Side-chain replacements in a nanobody directed at a shikimate 5-dehydrogenase-like protein

The target is a shikimate 5-dehydrogenase-like protein from Pseudomonadota.

Target sequence: MINKDTQLCMSLSGRPGNFGTMFHNYLYEKLGLNFIYKAFTTQDIEYAVKGVRALGIRGCAVSMPFKESCMPFLDEIHPSAQAIESVNTIVNDNGFLRAYNTDYIAIVKLIEKYRLDKMHG

Starting nanobody, numbered sequentially like the target: QVQLVESGGGSVQPGESLRLSCQASGRVRFINIMAWYRQAPGKQRELVARIYRTGREKYGDSAWGRFTISRDNTRNTVYLQMTSLNVEDTAVYYCNGVGFRGFFGAPSEEYWGRGTQVTVSS

Computed backbone of the complex, before any changes:
Amino acid sequence: MINKDTQLCMSLSGRPGNFGTMFHNYLYEKLGLNFIYKAFTTQDIEYAVKGVRALGIRGCAVSMPFKESCMPFLDEIHPSAQAIESVNTIVNDNGFLRAYNTDYIAIVKLIEKYRLDKMHG
Amino acid sequence: QVQLVESGGGSVQPGESLRLSCQASGRVRFINIMAWYRQAPGKQRELVARIYRTGREKYGDSAWGRFTISRDNTRNTVYLQMTSLNVEDTAVYYCNGVGFRGFFGAPSEEYWGRGTQVTVSS
Repeated sequence: MINKDTQLCMSLSGRPGNFGTMFHNYLYEKLGLNFIYKAFTTQDIEYAVKGVRALGIRGCAVSMPFKESCMPFLDEIHPSAQAIESVNTIVNDNGFLRAYNTDYIAIVKLIEKYRLDKMHG
Repeated sequence: QVQLVESGGGSVQPGESLRLSCQASGRVRFINIMAWYRQAPGKQRELVARIYRTGREKYGDSAWGRFTISRDNTRNTVYLQMTSLNVEDTAVYYCNGVGFRGFFGAPSEEYWGRGTQVTVSS
């Protein structure tokens, strides 16, 4: 249920699809996490990233063509993203924007960490 | 920074009940998931029960049917009601809190209490 405390995560890509939106919102609901996810595109990456900061958007997934062009507007780039000069995840910690390049397979292993398929309830 | 403090542990006889409490303080609004784990001597720490901020509950095999996790959001407190205790339930019980940051691949914030001892013996 969406309410005033629901946190927004988003994505930025040149061609927004439905997979990220369906995947994240499904998992948020299954895990009882008060988050929602919506895919976006932009004509202005600078203002889009500044909007993430200004609106308190909790995080932003990034894909082509924005993976490199978003970097100048971030506060910290984790070694995972720095080494390949490419970002796929921005996290907003109270206005401080940190970027990562995460592996999809690692997301699957995090689902196993929560042990959703092996717990009662 | 979040602090988690457990209480309510003690010694009981088989078949008795015990209620554990975990008080969270500090930046608690960022904690989305609370849980109880336990570790018996010589064993690995195991999940007992988990509760999400939305109130959804999940249980490990050892707790299912006997233990109930609950929360009081106004007091930032999580409880574990344990019933039908047996000697295998003897362990240090730990409170755990996780701050999920919106993406599963991003590092989460994780906090642990110091634990409270539960002893079940005749």

All structures and binding outcomes here are predictions drawn from modelled interfaces, not measurements.

1. The first round makes the replacement R101L in the binder's CDR3, which is predicted to weaken binding greatly. The arginine forms a salt bridge with target D93, hydrogen-bonds to Y100 and lies against R58 and V91. Leucine can make neither polar bond, and the variant has no reliable pose. Those bonds apparently outweigh any repulsion from the target's nearby R58 and R98.

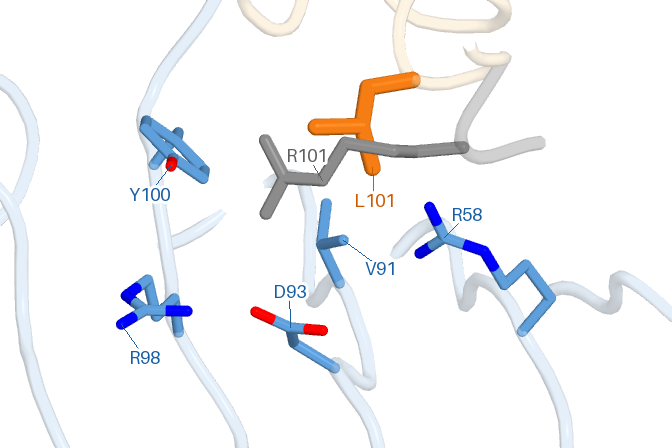
R101L beside target R58, D93 and Y100, with the old side chain gray, the new one orange and target residues blue. Here and below, any dashes link polar atoms that lie close in one sampled model; the text follows the consensus of the predictions, so the two can differ.

2. R53N in CDR2 and G105N in CDR3 together outperform the starting design in silico. Both original residues only graze the target. Binder N53 now hydrogen-bonds to the backbone of target N34, while N105 bonds to target T102 and rests against I105. Short amides seem suited to these polar partners, though their contributions cannot be separated. Both are carried forward.

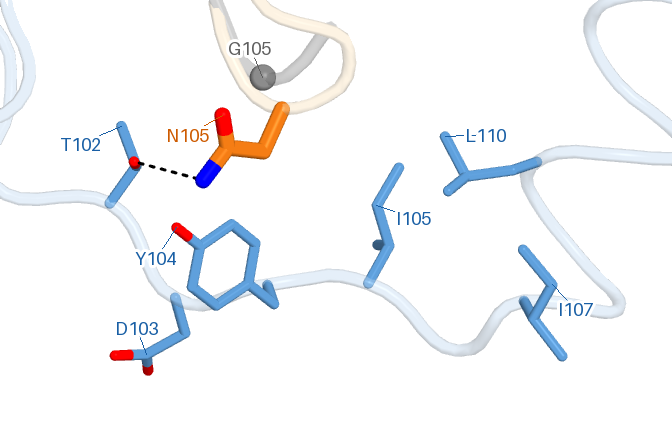
G105N with target T102, Y104 and I105.

3. With F104G in CDR3, predicted binding weakens. The phenylalanine lies among target H24, L27, Y28, L31, L33, L110 and Y114, whereas glycine merely brushes A106 and I107. Removing the ring probably leaves a largely hydrophobic pocket unfilled.

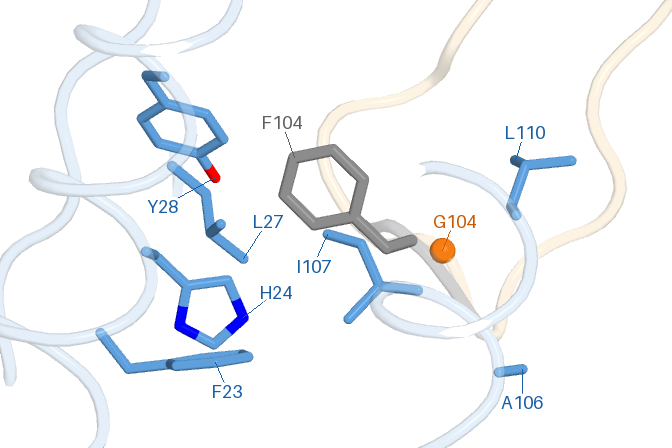
F104G with target H24, L27, Y28 and L110.

4. The CDR3 pair F100Y and F103R falls far below the best design so far in silico. Binder F100 had contacted target Y28, L33 and F35, and F103 had nestled against C9, Y37, G59, C60, A61 and T89. No dependable pose emerges. A charge in the mostly nonpolar F103 site is a plausible cause, but the added hydroxyl at position 100 may also matter.

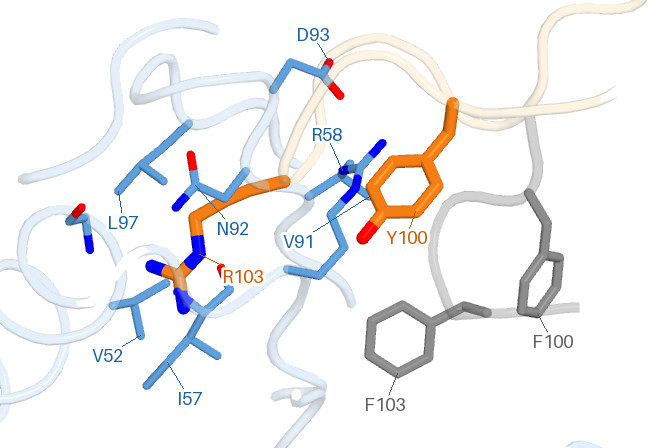
F100Y and F103R laid onto the earlier design's pose, with target R53, R58, V91 and D93.

5. R27S, in CDR1, leaves predicted binding essentially unchanged. The arginine only skims target N94 and serine makes no lasting contact, so this position appears peripheral. R27 stays.

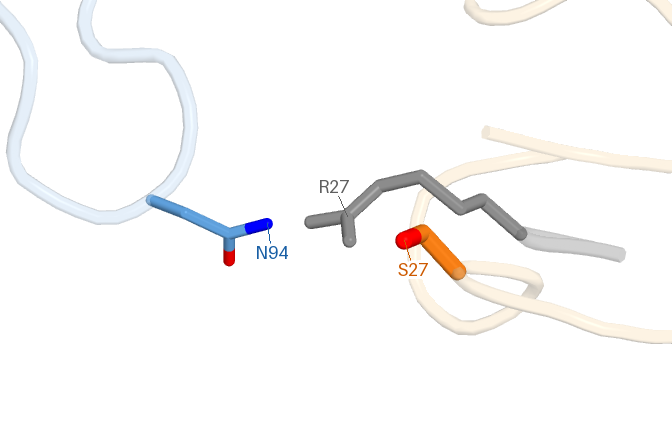
R27S with target N94.

6. N105K in CDR3 performs about as well in silico as the best design so far. Lysine gives up the hydrogen bond to target T102 and instead leans on T102 and I107. The new packing may offset the lost bond, but asparagine is retained.

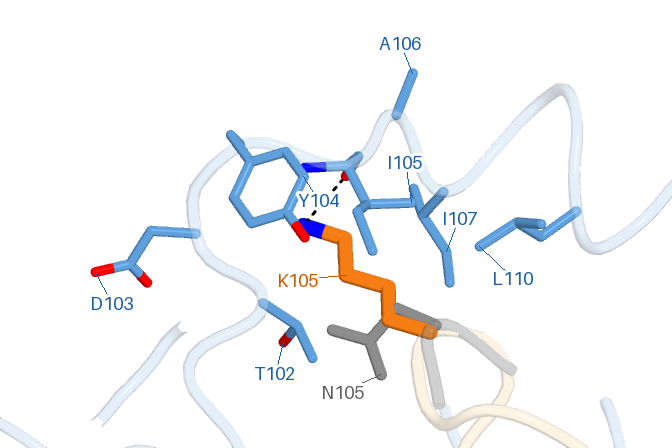
N105K with target T102, I105 and I107.

7. The CDR3 replacement F100E is predicted to weaken binding sharply. It puts a carboxylate where a ring met target Y28, L33 and F35, and the model finds no convincing pose. These side chains offer no compensating positive charge, so stripping water from glutamate would probably be costly.

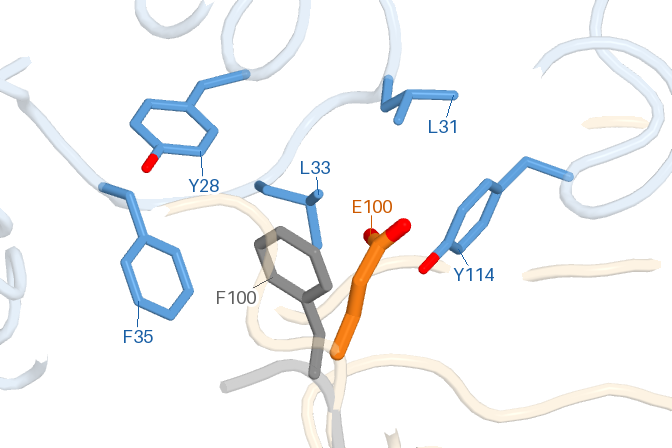
F100E laid onto the earlier design's pose, with target Y28, L33 and F35.

8. A106V, also in CDR3, is predicted to strengthen binding. Alanine hardly reaches target T89 and V91, while valine sits against both and against Y100. Its extra methyl groups seem to fill a gap over these strand residues. Nearby, binder N105 gains hydrogen bonds to target T89 and T102, and R101 recovers the bond to Y100 lost in round 2. Valine joins the best design so far.

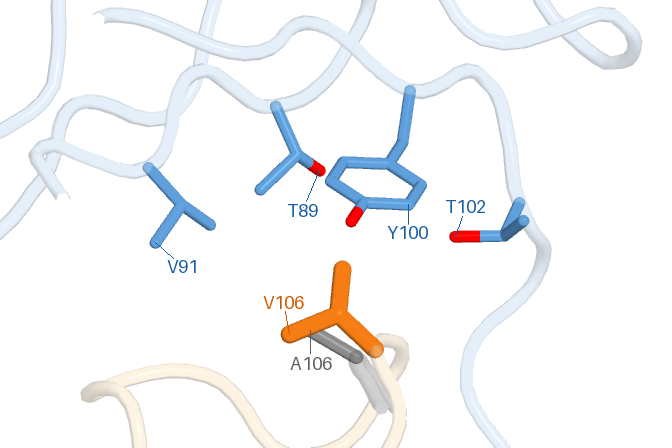
A106V with target T89, V91 and Y100.

9. Combining F30Y in CDR1 with F103R in CDR3 makes the design underperform badly in silico. Binder F30 had rested on target N94, and F103 on the patch around C9, C60 and A61. The variant cannot be placed with confidence. Since round 4 also contained F103R, suspicion falls on the arginine, although neither round isolates it.

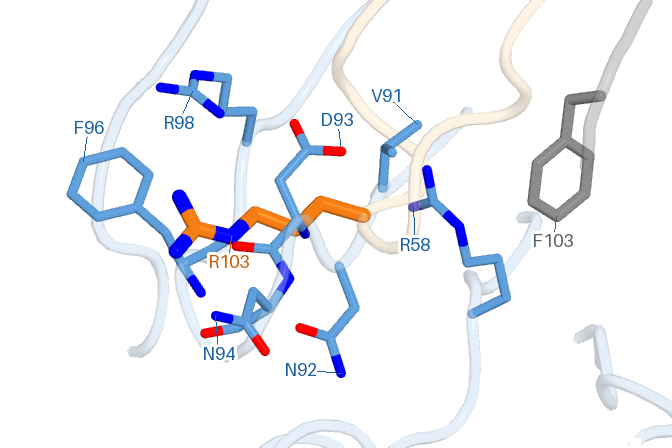
F103R laid onto the earlier design's pose, with target R58, V91 and D93.

10. R56K in CDR2 makes no appreciable difference to predicted binding. Lysine keeps the hydrogen bond to the backbone of target K30 and the contact with G32, losing the backbone bond to E29. Either long, basic side chain seems adequate, and R56 remains.

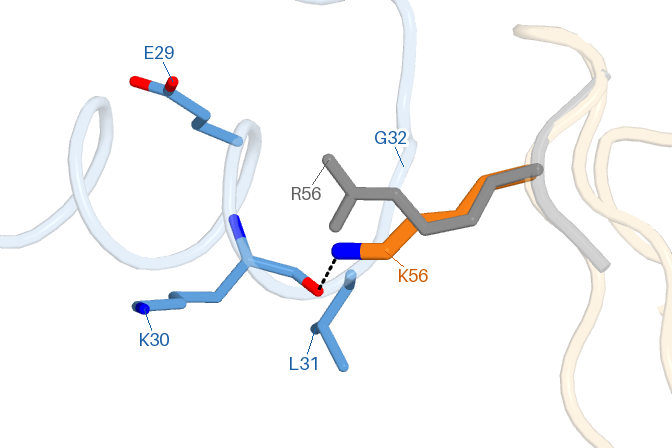
R56K with target E29, K30 and G32.

11. Y52G in CDR2 outperforms the best design so far by a wide margin in silico. Tyrosine had pressed on target L31 and G32, which glycine scarcely meets, but neighbouring residues gain contacts: binder N32 with target L33, I33 with L31, and framework L47 with Y114. Binder F100, meanwhile, leaves target Y28 and F35. The bulky ring may have prevented the nanobody from seating closely. Glycine is carried forward.

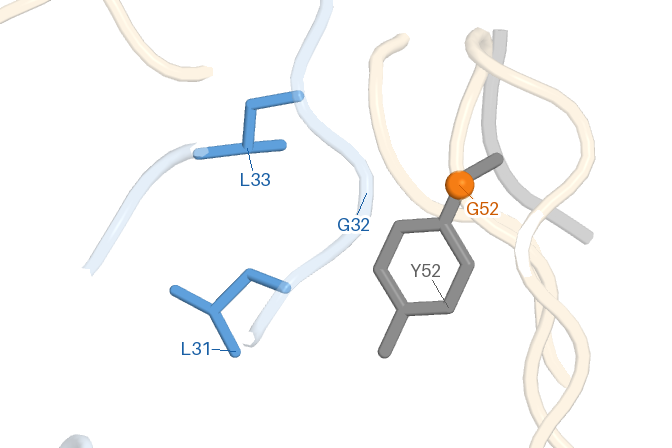
Y52G with target L31, G32 and L33.

12. When R29Q in CDR1 is paired with G52K in CDR2, predicted binding weakens greatly. Glutamine loses the arginine's hydrogen bond to target N94. Lysine contacts target L31 and G32 and bonds to the L31 backbone, yet binder N32 comes away from target L33, and I33 from both L31 and L33. Renewed bulk at position 52 may undo the closer fit, though R29Q could share the cost.

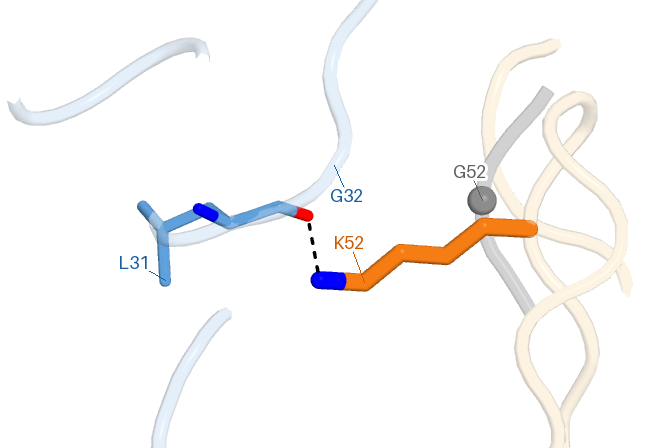
G52K with target L31 and G32.

13. G102P and F103R, adjacent in CDR3, underperform severely in silico. Binder G102 had made a backbone hydrogen bond to target Y28, and F103 had occupied the site by C9 and Y37. Again there is no trustworthy pose. Proline restricts the backbone and lacks an amide hydrogen, while arginine introduces charge, so either could be responsible.

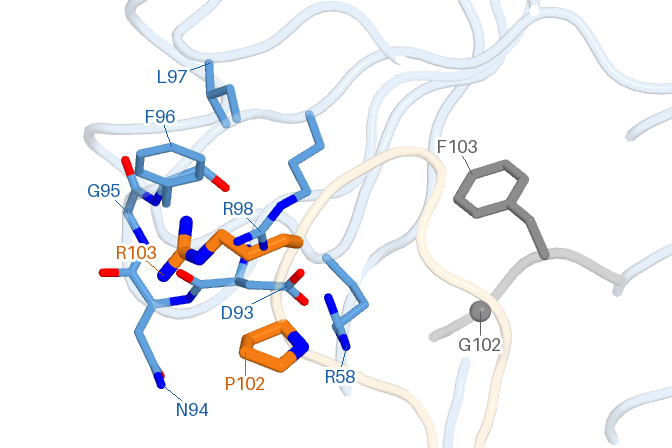
G102P and F103R laid onto the earlier design's pose, with target R58, D93 and R98.

14. G52V in CDR2 is predicted to weaken binding substantially. Valine contacts target G32, but binder N32 loses target L33, and I33 loses L31 and Y114. This single replacement supports the inference from tyrosine and lysine that a side chain here obstructs better contacts nearby.

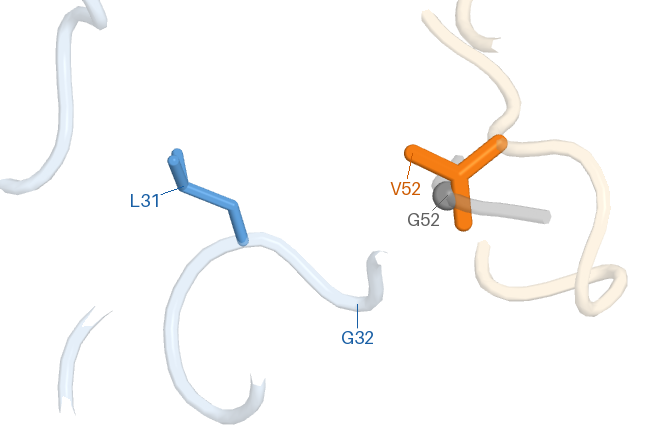
G52V with target L31 and G32.

15. The design carrying T54I in CDR2 underperforms in silico. Isoleucine preserves the main-chain hydrogen bond with target G32 and the packing along G32, L33 and N34, but lacks the hydroxyl that also bonded to the G32 backbone. That bond likely helps position the loop. Binder F100 also shifts from target L110 and Y114 back to Y28 and F35.

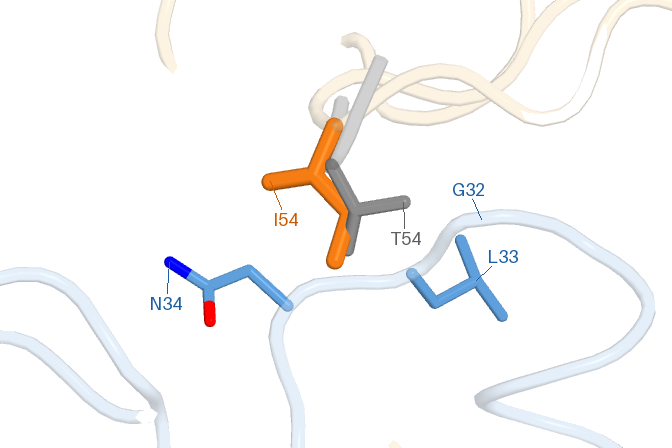
T54I with target G32, L33 and N34.

16. R50K in CDR2 brings a large drop in predicted binding. Arginine lies against target Y114 and hydrogen-bonds to its backbone, whereas lysine holds no stable contact. Binder I33 and L47 lose Y114 as well. Charge alone seems insufficient here, where the reach and flat guanidinium group of arginine probably matter.

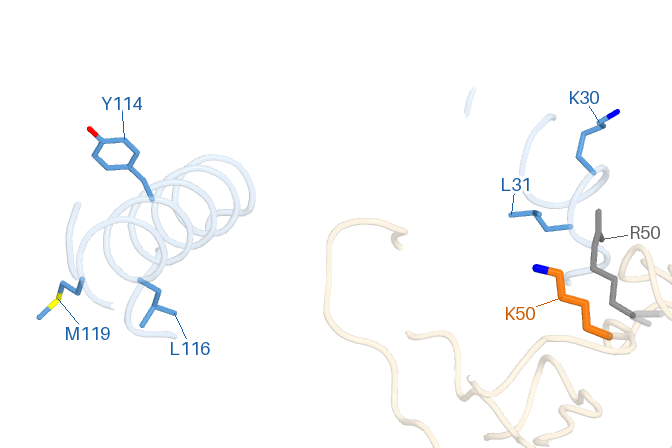
R50K with target Y114, L116 and M119.

17. Together, K58F in CDR2 and N105D in CDR3 are predicted to weaken binding. Phenylalanine keeps target M119 and adds K30 and L31, but forfeits the lysine's hydrogen bond to the G121 backbone. Aspartate still bonds to target T102 but no longer to T89 or Y104, perhaps because its side chain cannot donate hydrogen bonds. The loss cannot be assigned to either replacement alone.

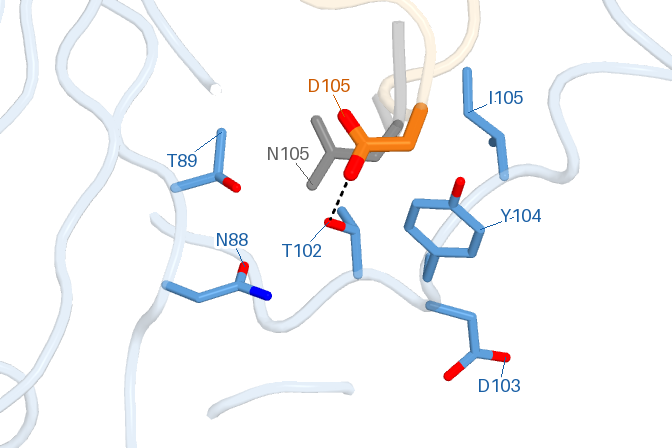
N105D with target T89, T102 and Y104.

18. G102M in CDR3 underperforms the best design so far heavily in silico. The backbone hydrogen bond to target Y28 survives, so the local contacts do not explain the result. Farther away, binder I33, L47 and R50 all stop packing against target Y114, suggesting that the added bulk shifts the nanobody.

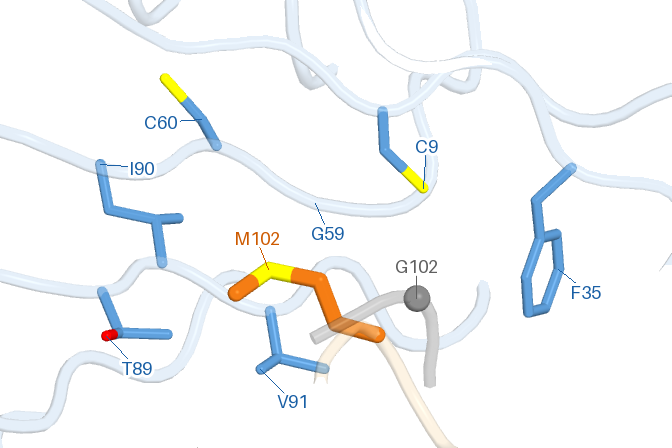
G102M with target C9, F35, G59 and C60.

The best design overall is that of round 11, carrying Y52G, R53N, G105N and A106V. It has a confidently modelled interface and far outperforms the starting nanobody in silico.

Final sequence: QVQLVESGGGSVQPGESLRLSCQASGRVRFINIMAWYRQAPGKQRELVARIGNTGREKYGDSAWGRFTISRDNTRNTVYLQMTSLNVEDTAVYYCNGVGFRGFFNVPSEEYWGRGTQVTVSS

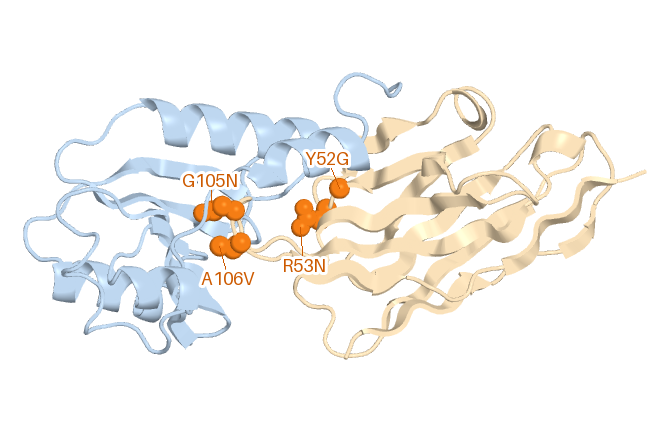
The final complex, with the target pale blue, the binder pale orange and side chains that differ from the start as orange spheres.

For this target, the predictions favor a CDR3 that fills hydrophobic sites: F104 among target L27, Y28, L31 and L110, F100 against L33 and Y114, and V106 over T89, V91 and Y100. They also favor keeping F103 by target C9 and A61, although it was only ever replaced alongside another residue.

Around this core, the favored polar groups are binder R101 for target D93, R50 for the Y114 backbone and the T54 hydroxyl for the G32 backbone. Asparagines at binder positions 53 and 105 add hydrogen bonds, though their benefit was seen only jointly and lysine was tolerated at 105. Positions 27 and 56 also accepted the replacements tried.

The predictions favor glycine at binder positions 52 and 102, where bulk seems to disturb the wider fit. They argue against emptying the F104 pocket, placing charge at 100 or probably 103, removing the polar groups at 54 and 101, and assuming that lysine can stand in for arginine at 50.